# Changing a minibinder against an axolotl galectin-3-like protein

The target was a galectin-3-like protein from Ambystoma mexicanum.

Target sequence: MLYFIAVCLLFIKMGSAEEPFRMDFNGGLQPGTLVTVHAVIPENSQRFAIEFHRDPSNIPVHINARFDYTKKLYTICNTMINGKWGTEQETHGNFPFKHGRPSKIDIDCEEEEFKMYVDNKLYLTYKPRTGPLRSIKYLTVMGATTVMVVCAPK

Starting binder sequence: MVDKVLKKFLKAAREQARELHKKGIRVLKGPIRIRAPDGSNVYYLVTIRFDEDDEEKENVKRL

The two are predicted to dock like this:
């Protein structure tokens, strides 16, 4: 089996403030897409977030891992509709995110639910409260120093 | 040290590409953003393609 790897430098952007990673879904997010995020979360990050956007005020899927250094590690999922957040869905226990090394995060995107795996173990599910998935135009990632995103059909 | 970070992510990408190839997916492509120590962001596009062209299949068949 042969493979070819191409790496193309796109650009260098100077800045002192953390800028969220953004990747557009050409034609919108297709149902059945597997979205994989490879990320390194730095030691000083208190939050790591992946958001699936229709636009800046409409976020069908918001996933926010919270590193409370005092006692609590948990993840919330929520939906923003016309600038307003709904009720948070909290996931406690079996927190899989670690600082300082690559994490592999697989998100199986279906109309009825998103399933999120971290390092190949199912961690949470979330039902988007607004659709269709094809209205989702881009993904953002915050709280990581290095991010790679790849998409594949199922 | 951007080169070393890129190498680690390429290794992860190759591992994922092998998994997806078992499902018939022949191309894996995606952007990488790396924050350099000076605070700049460096963006790359990575493409991994598994070639099983008809010529290669013909050369291997009946061995």
């Amino acid at each position: 089996m042969l493979y070819f790897i191409a790496v193309c430098l796109l650009f260098i952007k100077m800045g002192s403030a953390e800028e969220p990673f953004r990747m557009d879904f050409n034609g919108g997010l297709q149902p059945g897409t597997l979205v994989t995020v490879h990320a390194v979360i730095p030691e000083n990050s208190q939050r790591f977030a992946i958001e699936f956007h229709r636009d800046p005020s409409n976020i069908p899927v918001h996933i926010n891992a919270r590193f409370d250094y005092t006692k609590k590690l948990y993840t919330i999922c929520n939906t923003m509709i016309n600038g307003k957040w709904g009720t948070e869905q909290e996931t406690h226990g079996n927190f899989p995110f670690k600082h300082g090394r690559p994490s592999k995060i697989d998100i199986d995107c279906e109309e009825e639910e998103f399933k999120m795996y971290v390092d190949n173990k199912l961690y949470l599910t979330y039902k988007p409260r607004t659709g269709p998935l094809r209205s989702i135009k881009y993904l953002t990632v915050m709280g990581a120093t290095t991010v790679m995103v790849v998409c594949a059909p199922k | 040290m951007v080169d070393k970070v890129l190498k680690k992510f390429l290794k992860a990408a190759r591992e994922q590409a092998r998994e997806l190839h078992k499902k018939g997916i022949r191309v894996l492509k995606g952007p990488i953003r790396i924050r350099a120590p000076d605070g700049s962001n460096v963006y790359y596009l990575v493409t991994i393609r598994f070639d099983e062209d008809d010529e290669e299949k013909e050369n291997v068949k009946r061995l």

All structures and binding outcomes here were predicted computationally rather than measured.

## Design 1: G30A

G30A was a large predicted gain for binding. In the binder's first strand, G30 had only grazed target V149 and V150, whereas alanine rested against target M148. The added methyl probably filled a small hydrophobic gap and may have steadied the strand. This became the best design so far.

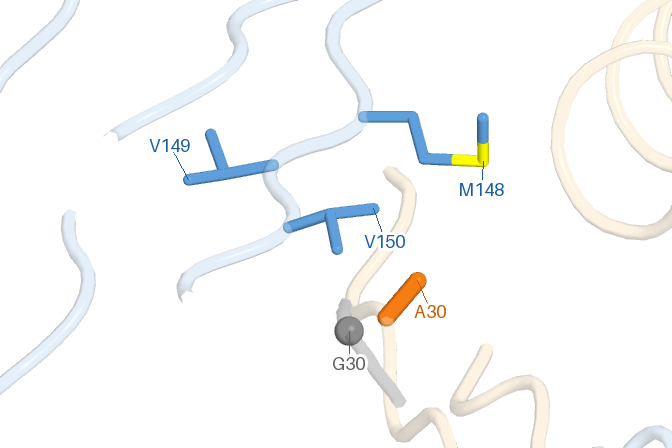
G30A near target M148, V149 and V150, with the old side chain gray, the new one orange and target residues blue. Only one of the repeated predictions is pictured each time, with dashes for its possible hydrogen bonds; the description keeps to bonds found in a majority of the models.

## Design 2: R49Y and D53M

Swapping in R49Y and D53M weakened predicted binding, and both were dropped. In the second strand, tyrosine kept the backbone hydrogen bond to target F4 but lost arginine's packing against it. Loop position 53 made no lasting target contact either way. Lost packing, which included binder F9 against target V40, may explain the decline.

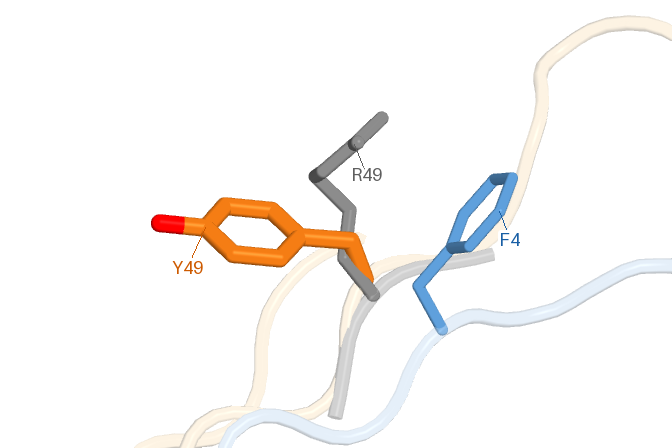
R49Y beside target F4.

## Design 3: K29L

By the model's reckoning, the K29L variant bound far more weakly than the best design so far. K29, in the first strand, had merely brushed target V149, yet the variant could not be placed reliably on the target. So faint a contact did not explain the loss.

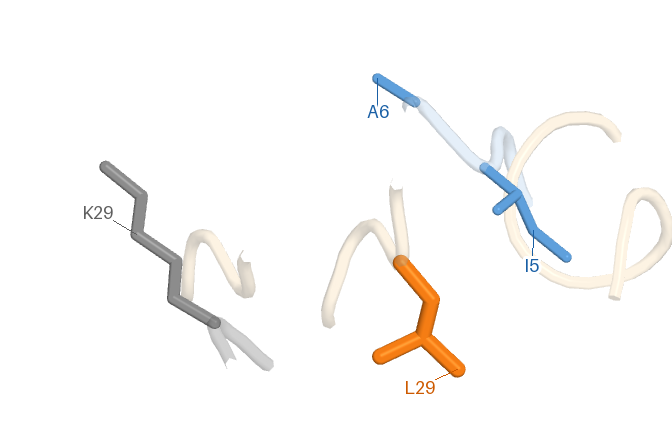
K29L laid onto the earlier pose, with target I5 and A6.

## Design 4: L20F and D38I

Predicted binding after L20F and D38I was far worse than that of the best design so far. On the helix, phenylalanine kept leucine's contact with target A152 and also reached V150, while loop residue 38 lost its light touch on target M14. The binder shifted, and its helix lost contacts with target Y3 and V7. The larger ring may have forced the move, but neither change was tested alone.

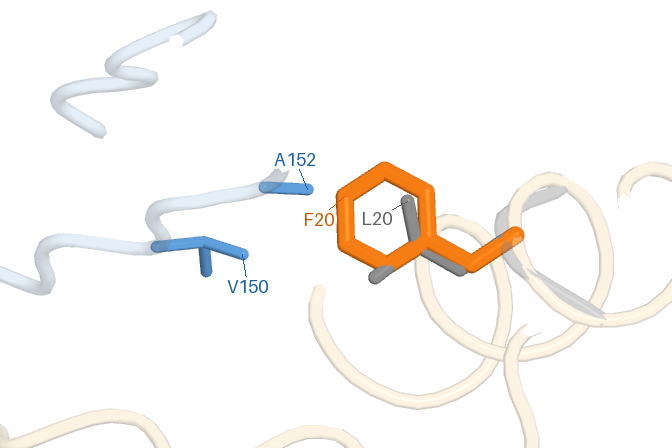
L20F with target V150 and A152, the old binder laid onto the new pose.

## Design 5: A12Q and R14S

With A12Q and R14S, affinity was expected to decrease. On the helix, Q12 gained packing and a hydrogen bond with target H38, but the short S14 gave up most of arginine's contact with target Y3 and I5. Binder F9 also lost target V40 and P102. These losses may have outweighed the new bond.

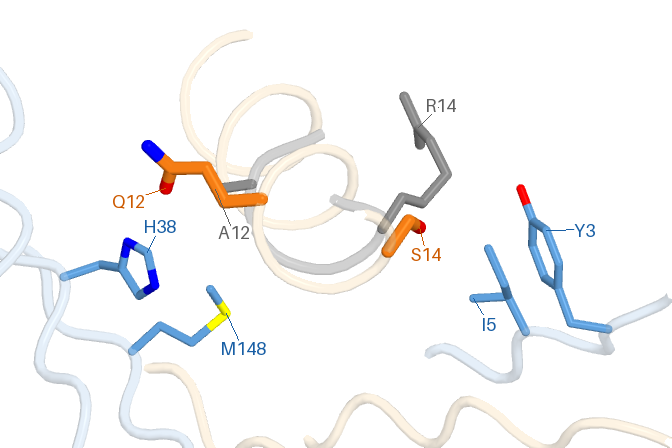
A12Q and R14S with target Y3, I5, H38 and M148.

## Design 6: A13W and R35Q

A13W with R35Q was a predicted loss for binding. Helix residue A13 had sat against target M148; tryptophan reached V150 as well, and the binder shifted, perhaps to accommodate its bulk. In the first strand, Q35 kept its hold on target T145, while the side-chain hydrogen bond moved from the backbone of target G15 to that of A17.

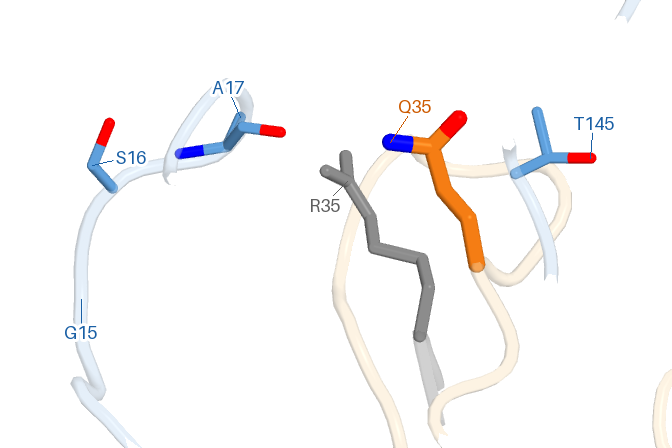
R35Q with target G15, S16, A17 and T145.

## Design 7: Q16Y and R35Q

Introducing Q16Y and R35Q left a far weaker binder in the prediction. Helix residue Q16 had hydrogen-bonded to target T36 and H38, and tyrosine kept only the bond to H38. Q35 lost arginine's bond to the backbone of target G15. Binder L6, K8 and F9 also lost packing, so the ring may have unsettled the helix. G30A remained the only change carried forward.

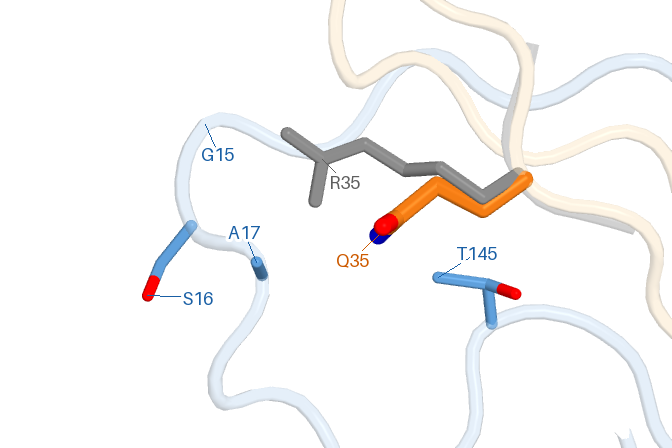
R35Q near target G15, S16, A17 and T145.

## Design 8: A12I and N41F

The model judged the A12I and N41F variant a stronger binder than the best design so far. Where A12 had scarcely reached the target, isoleucine lay against its H38, P102 and M148. In the second strand, F41 gave up asparagine's hydrogen bonds to target K13 and E19 and only skimmed E19 and T145. The binder shifted, losing helix contacts with target Y3 and V7.

Fuller hydrophobic packing at position 12 was a plausible cause of the gain, although the changes were not separated. Both joined G30A in the new best design so far.

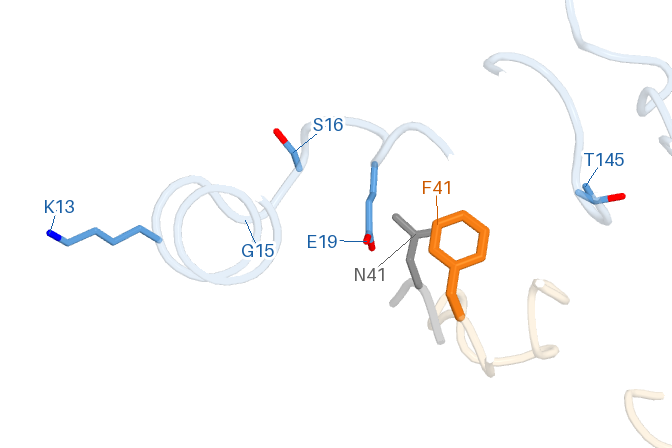
N41F with target K13, G15, S16, E19 and T145.

## Design 9: R35Q and Y43K

Computed binding after R35Q and Y43K was on par with that of the best design so far, and neither was kept. Q35 preserved the packing and backbone hydrogen bond with target T145, suggesting that arginine's charge was dispensable here. Second-strand position 43 went from no stable contact to a faint one with target E19.

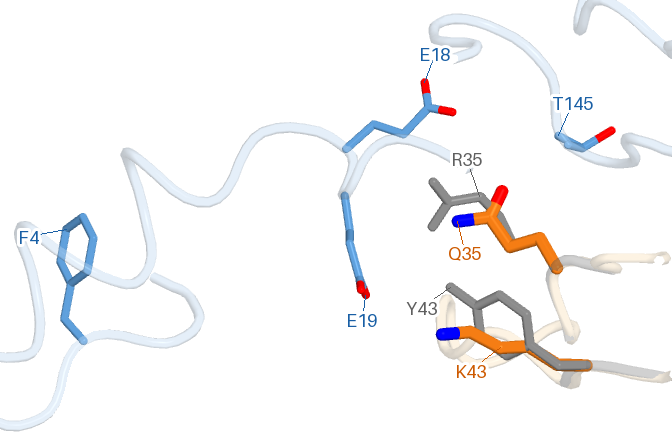
R35Q and Y43K with target F4, E18, E19 and T145.

## Design 10: I34D

With I34D, affinity was predicted to fall. In the first strand, isoleucine had lightly touched target T145 and T146, while aspartate packed against T146 and hydrogen-bonded to it. The added contacts did not explain the loss. Possibly the bond failed to repay the cost of stripping water from a charge, or aspartate suited the strand less well.

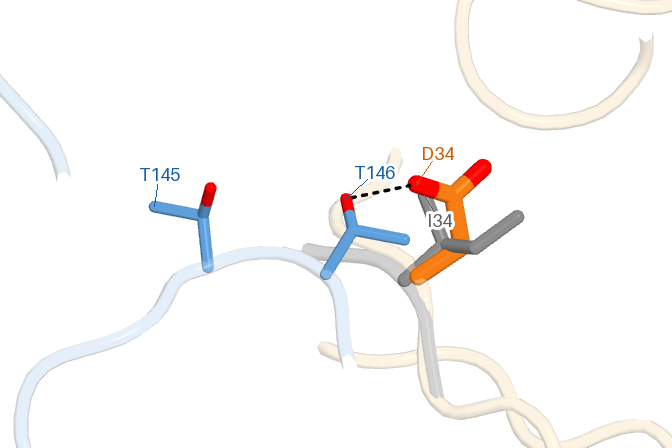
I34D beside target T145 and T146.

## Design 11: R33M

R33M was neutral for predicted binding and was not kept. This first-strand arginine had hydrogen-bonded to the backbone of target E19 and A144. Methionine lost those bonds but added packing on target P20 and V147, retaining the F21 contact and the backbone bond to V147. Nonpolar contact apparently made up for the polar bonds.

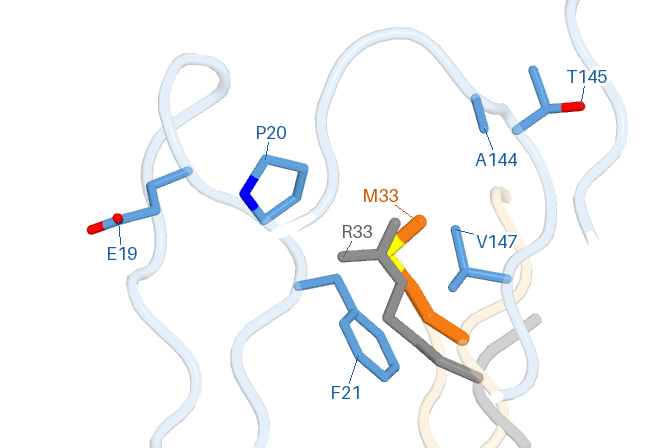
R33M with target E19, P20, F21, A144, T145 and V147.

## Design 12: K29I

Swapping in K29I made modelled binding far weaker. Lysine's contact with target V149 was marginal, but as with leucine, no dependable binding arrangement emerged. Isoleucine generally suits strands, so the two results hinted at a need for charge or polarity that the contacts did not reveal.

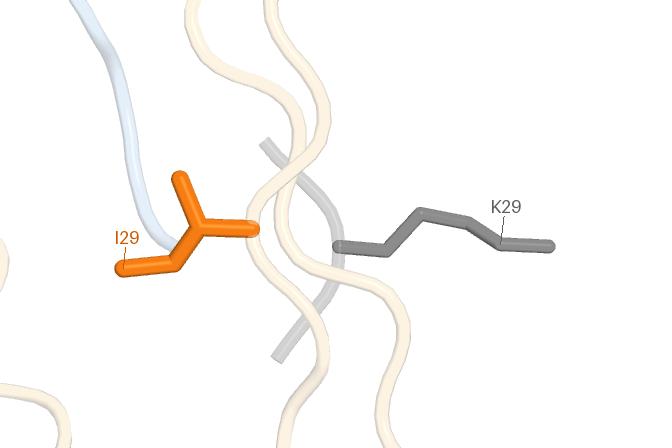
K29I laid onto the earlier pose, with no target residue close enough to draw.

## Design 13: Q16D

By the model's estimate, the Q16D variant bound about as well as the best design so far. The shorter aspartate kept the hydrogen bond to target H38 but lost the bond to T36 and the packing on T36 and V150. Those contacts therefore seemed dispensable, and losing T36 alone probably did not account for design 7. Q16 was retained.

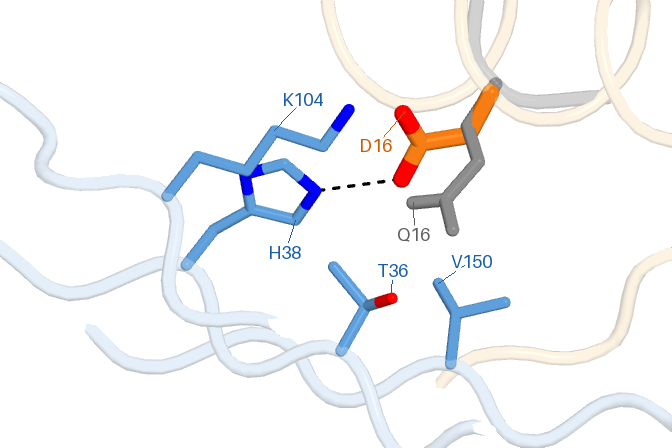
Q16D with target T36, H38, K104 and V150.

## Design 14: A13E and A30E

Predicted binding after A13E and A30E was far worse than that of the best design so far. Both alanines had nestled against target M148, and the variant had no reliable placement. Larger, charged side chains probably fitted this nonpolar spot poorly, though either change could have been responsible.

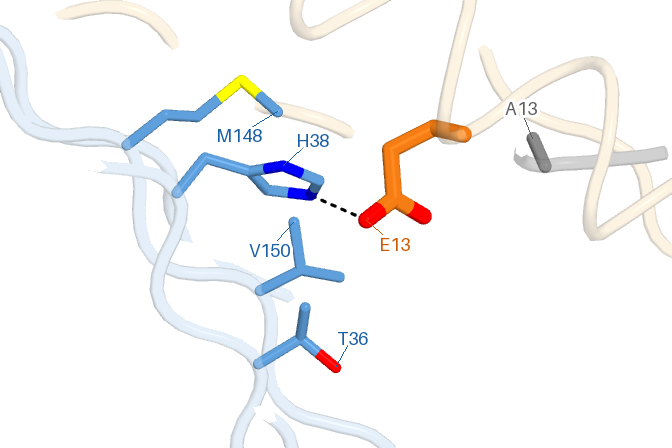
A13E with target T36, H38, M148 and V150.

## Design 15: F9I and I32F

With F9I and I32F, affinity was expected to drop. Helix residue F9 had spanned target H38, V40, P102, T146 and M148, while isoleucine reached only the last two. In the first strand, F32 met target M148 as isoleucine had. The binder shifted, which could reflect the missing ring at 9, crowding at 32, or both.

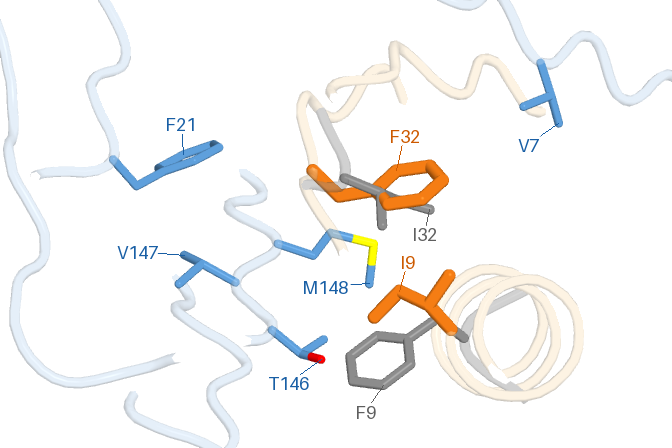
F9I and I32F with target V7, F21, T146, V147 and M148, the old binder laid onto the new pose.

## Design 16: I25M

I25M made little difference to predicted binding and was not kept. Loop residue I25 had leaned on target P153, whereas methionine only grazed A152. That loop contact seemed to contribute little.

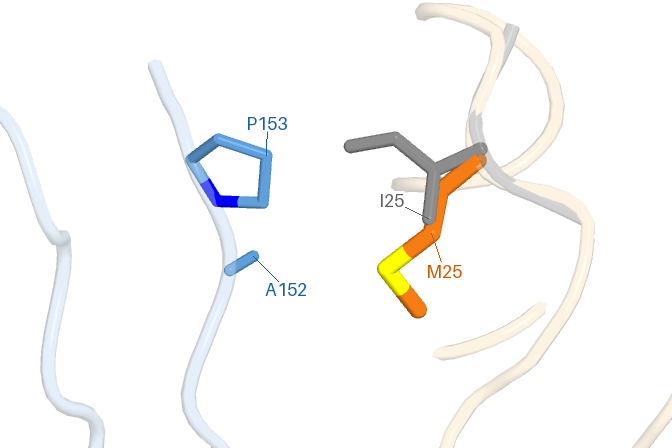
I25M beside target A152 and P153.

## Design 17: I12M and Q16D

Swapping in I12M and Q16D left an about equally good binder in the model, and neither was adopted. M12 still covered target H38 and P102 but lost M148, and D16 again kept only its bond to H38. Position 12 thus appeared to accept more than one sizeable hydrophobic side chain.

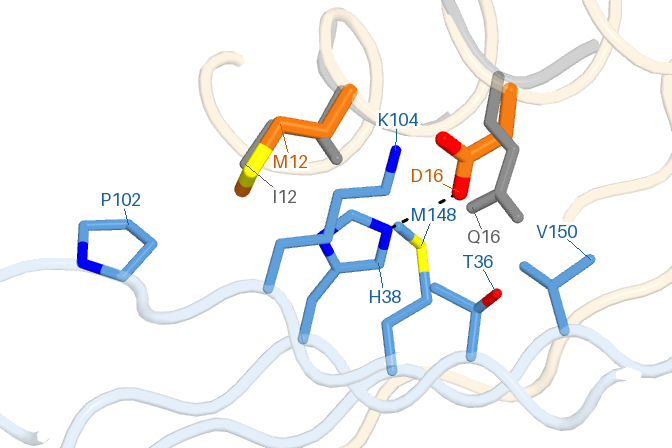
Q16D and I12M with target T36, H38, P102, K104, M148 and V150.

## Design 18: K23W and A30G

The model rated the K23W and A30G variant far weaker than the best design so far. Helix residue K23 had made only glancing contact with target P153 and K154, while A30 had packed against M148. The variant could not be positioned with confidence. Undoing G30A probably contributed, though tryptophan may have added to the damage.

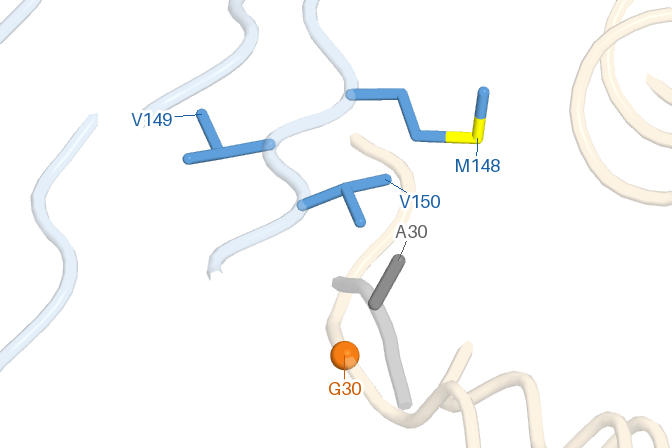
A30G laid onto the earlier pose, with target M148, V149 and V150.

## The binder with A12I, G30A and N41F

Design 8 was the best overall, with a confidently modelled interface and far better predicted binding than the start.

Final sequence: MVDKVLKKFLKIAREQARELHKKGIRVLKAPIRIRAPDGSFVYYLVTIRFDEDDEEKENVKRL

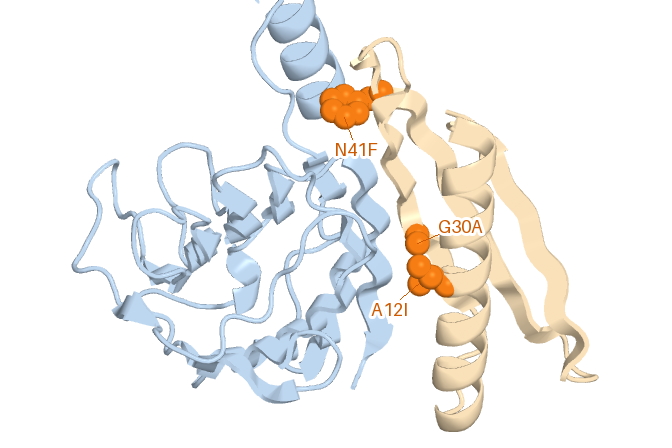
The final complex, with the target pale blue, the binder pale orange and the side chains changed by A12I, G30A and N41F as orange spheres.

## What this target wants from a binder

The predictions favored a helix and a strand closing around target M148 with binder F9, I12, A13, A30 and I32. Alanine in place of glycine at 30 had the clearest support. Paired changes suggested keeping an aromatic ring at 9, a small side chain at 13, and isoleucine or methionine at 12. At 16, either glutamine or aspartate supplied a hydrogen bond to target H38.

Binder P31, R33 and R35 paired through their backbones with target V149, V147 and T145. Methionine at 33 and glutamine at 35 preserved that pairing and were tolerated in variants of the final design.

The predictions argued against leucine or isoleucine in place of binder K29, and against aspartate at 34. Less certainly, because these changes came in pairs, they disfavored bulky rings at 13, 16, 20 and 32, and glutamates at 13 and 30 facing target M148.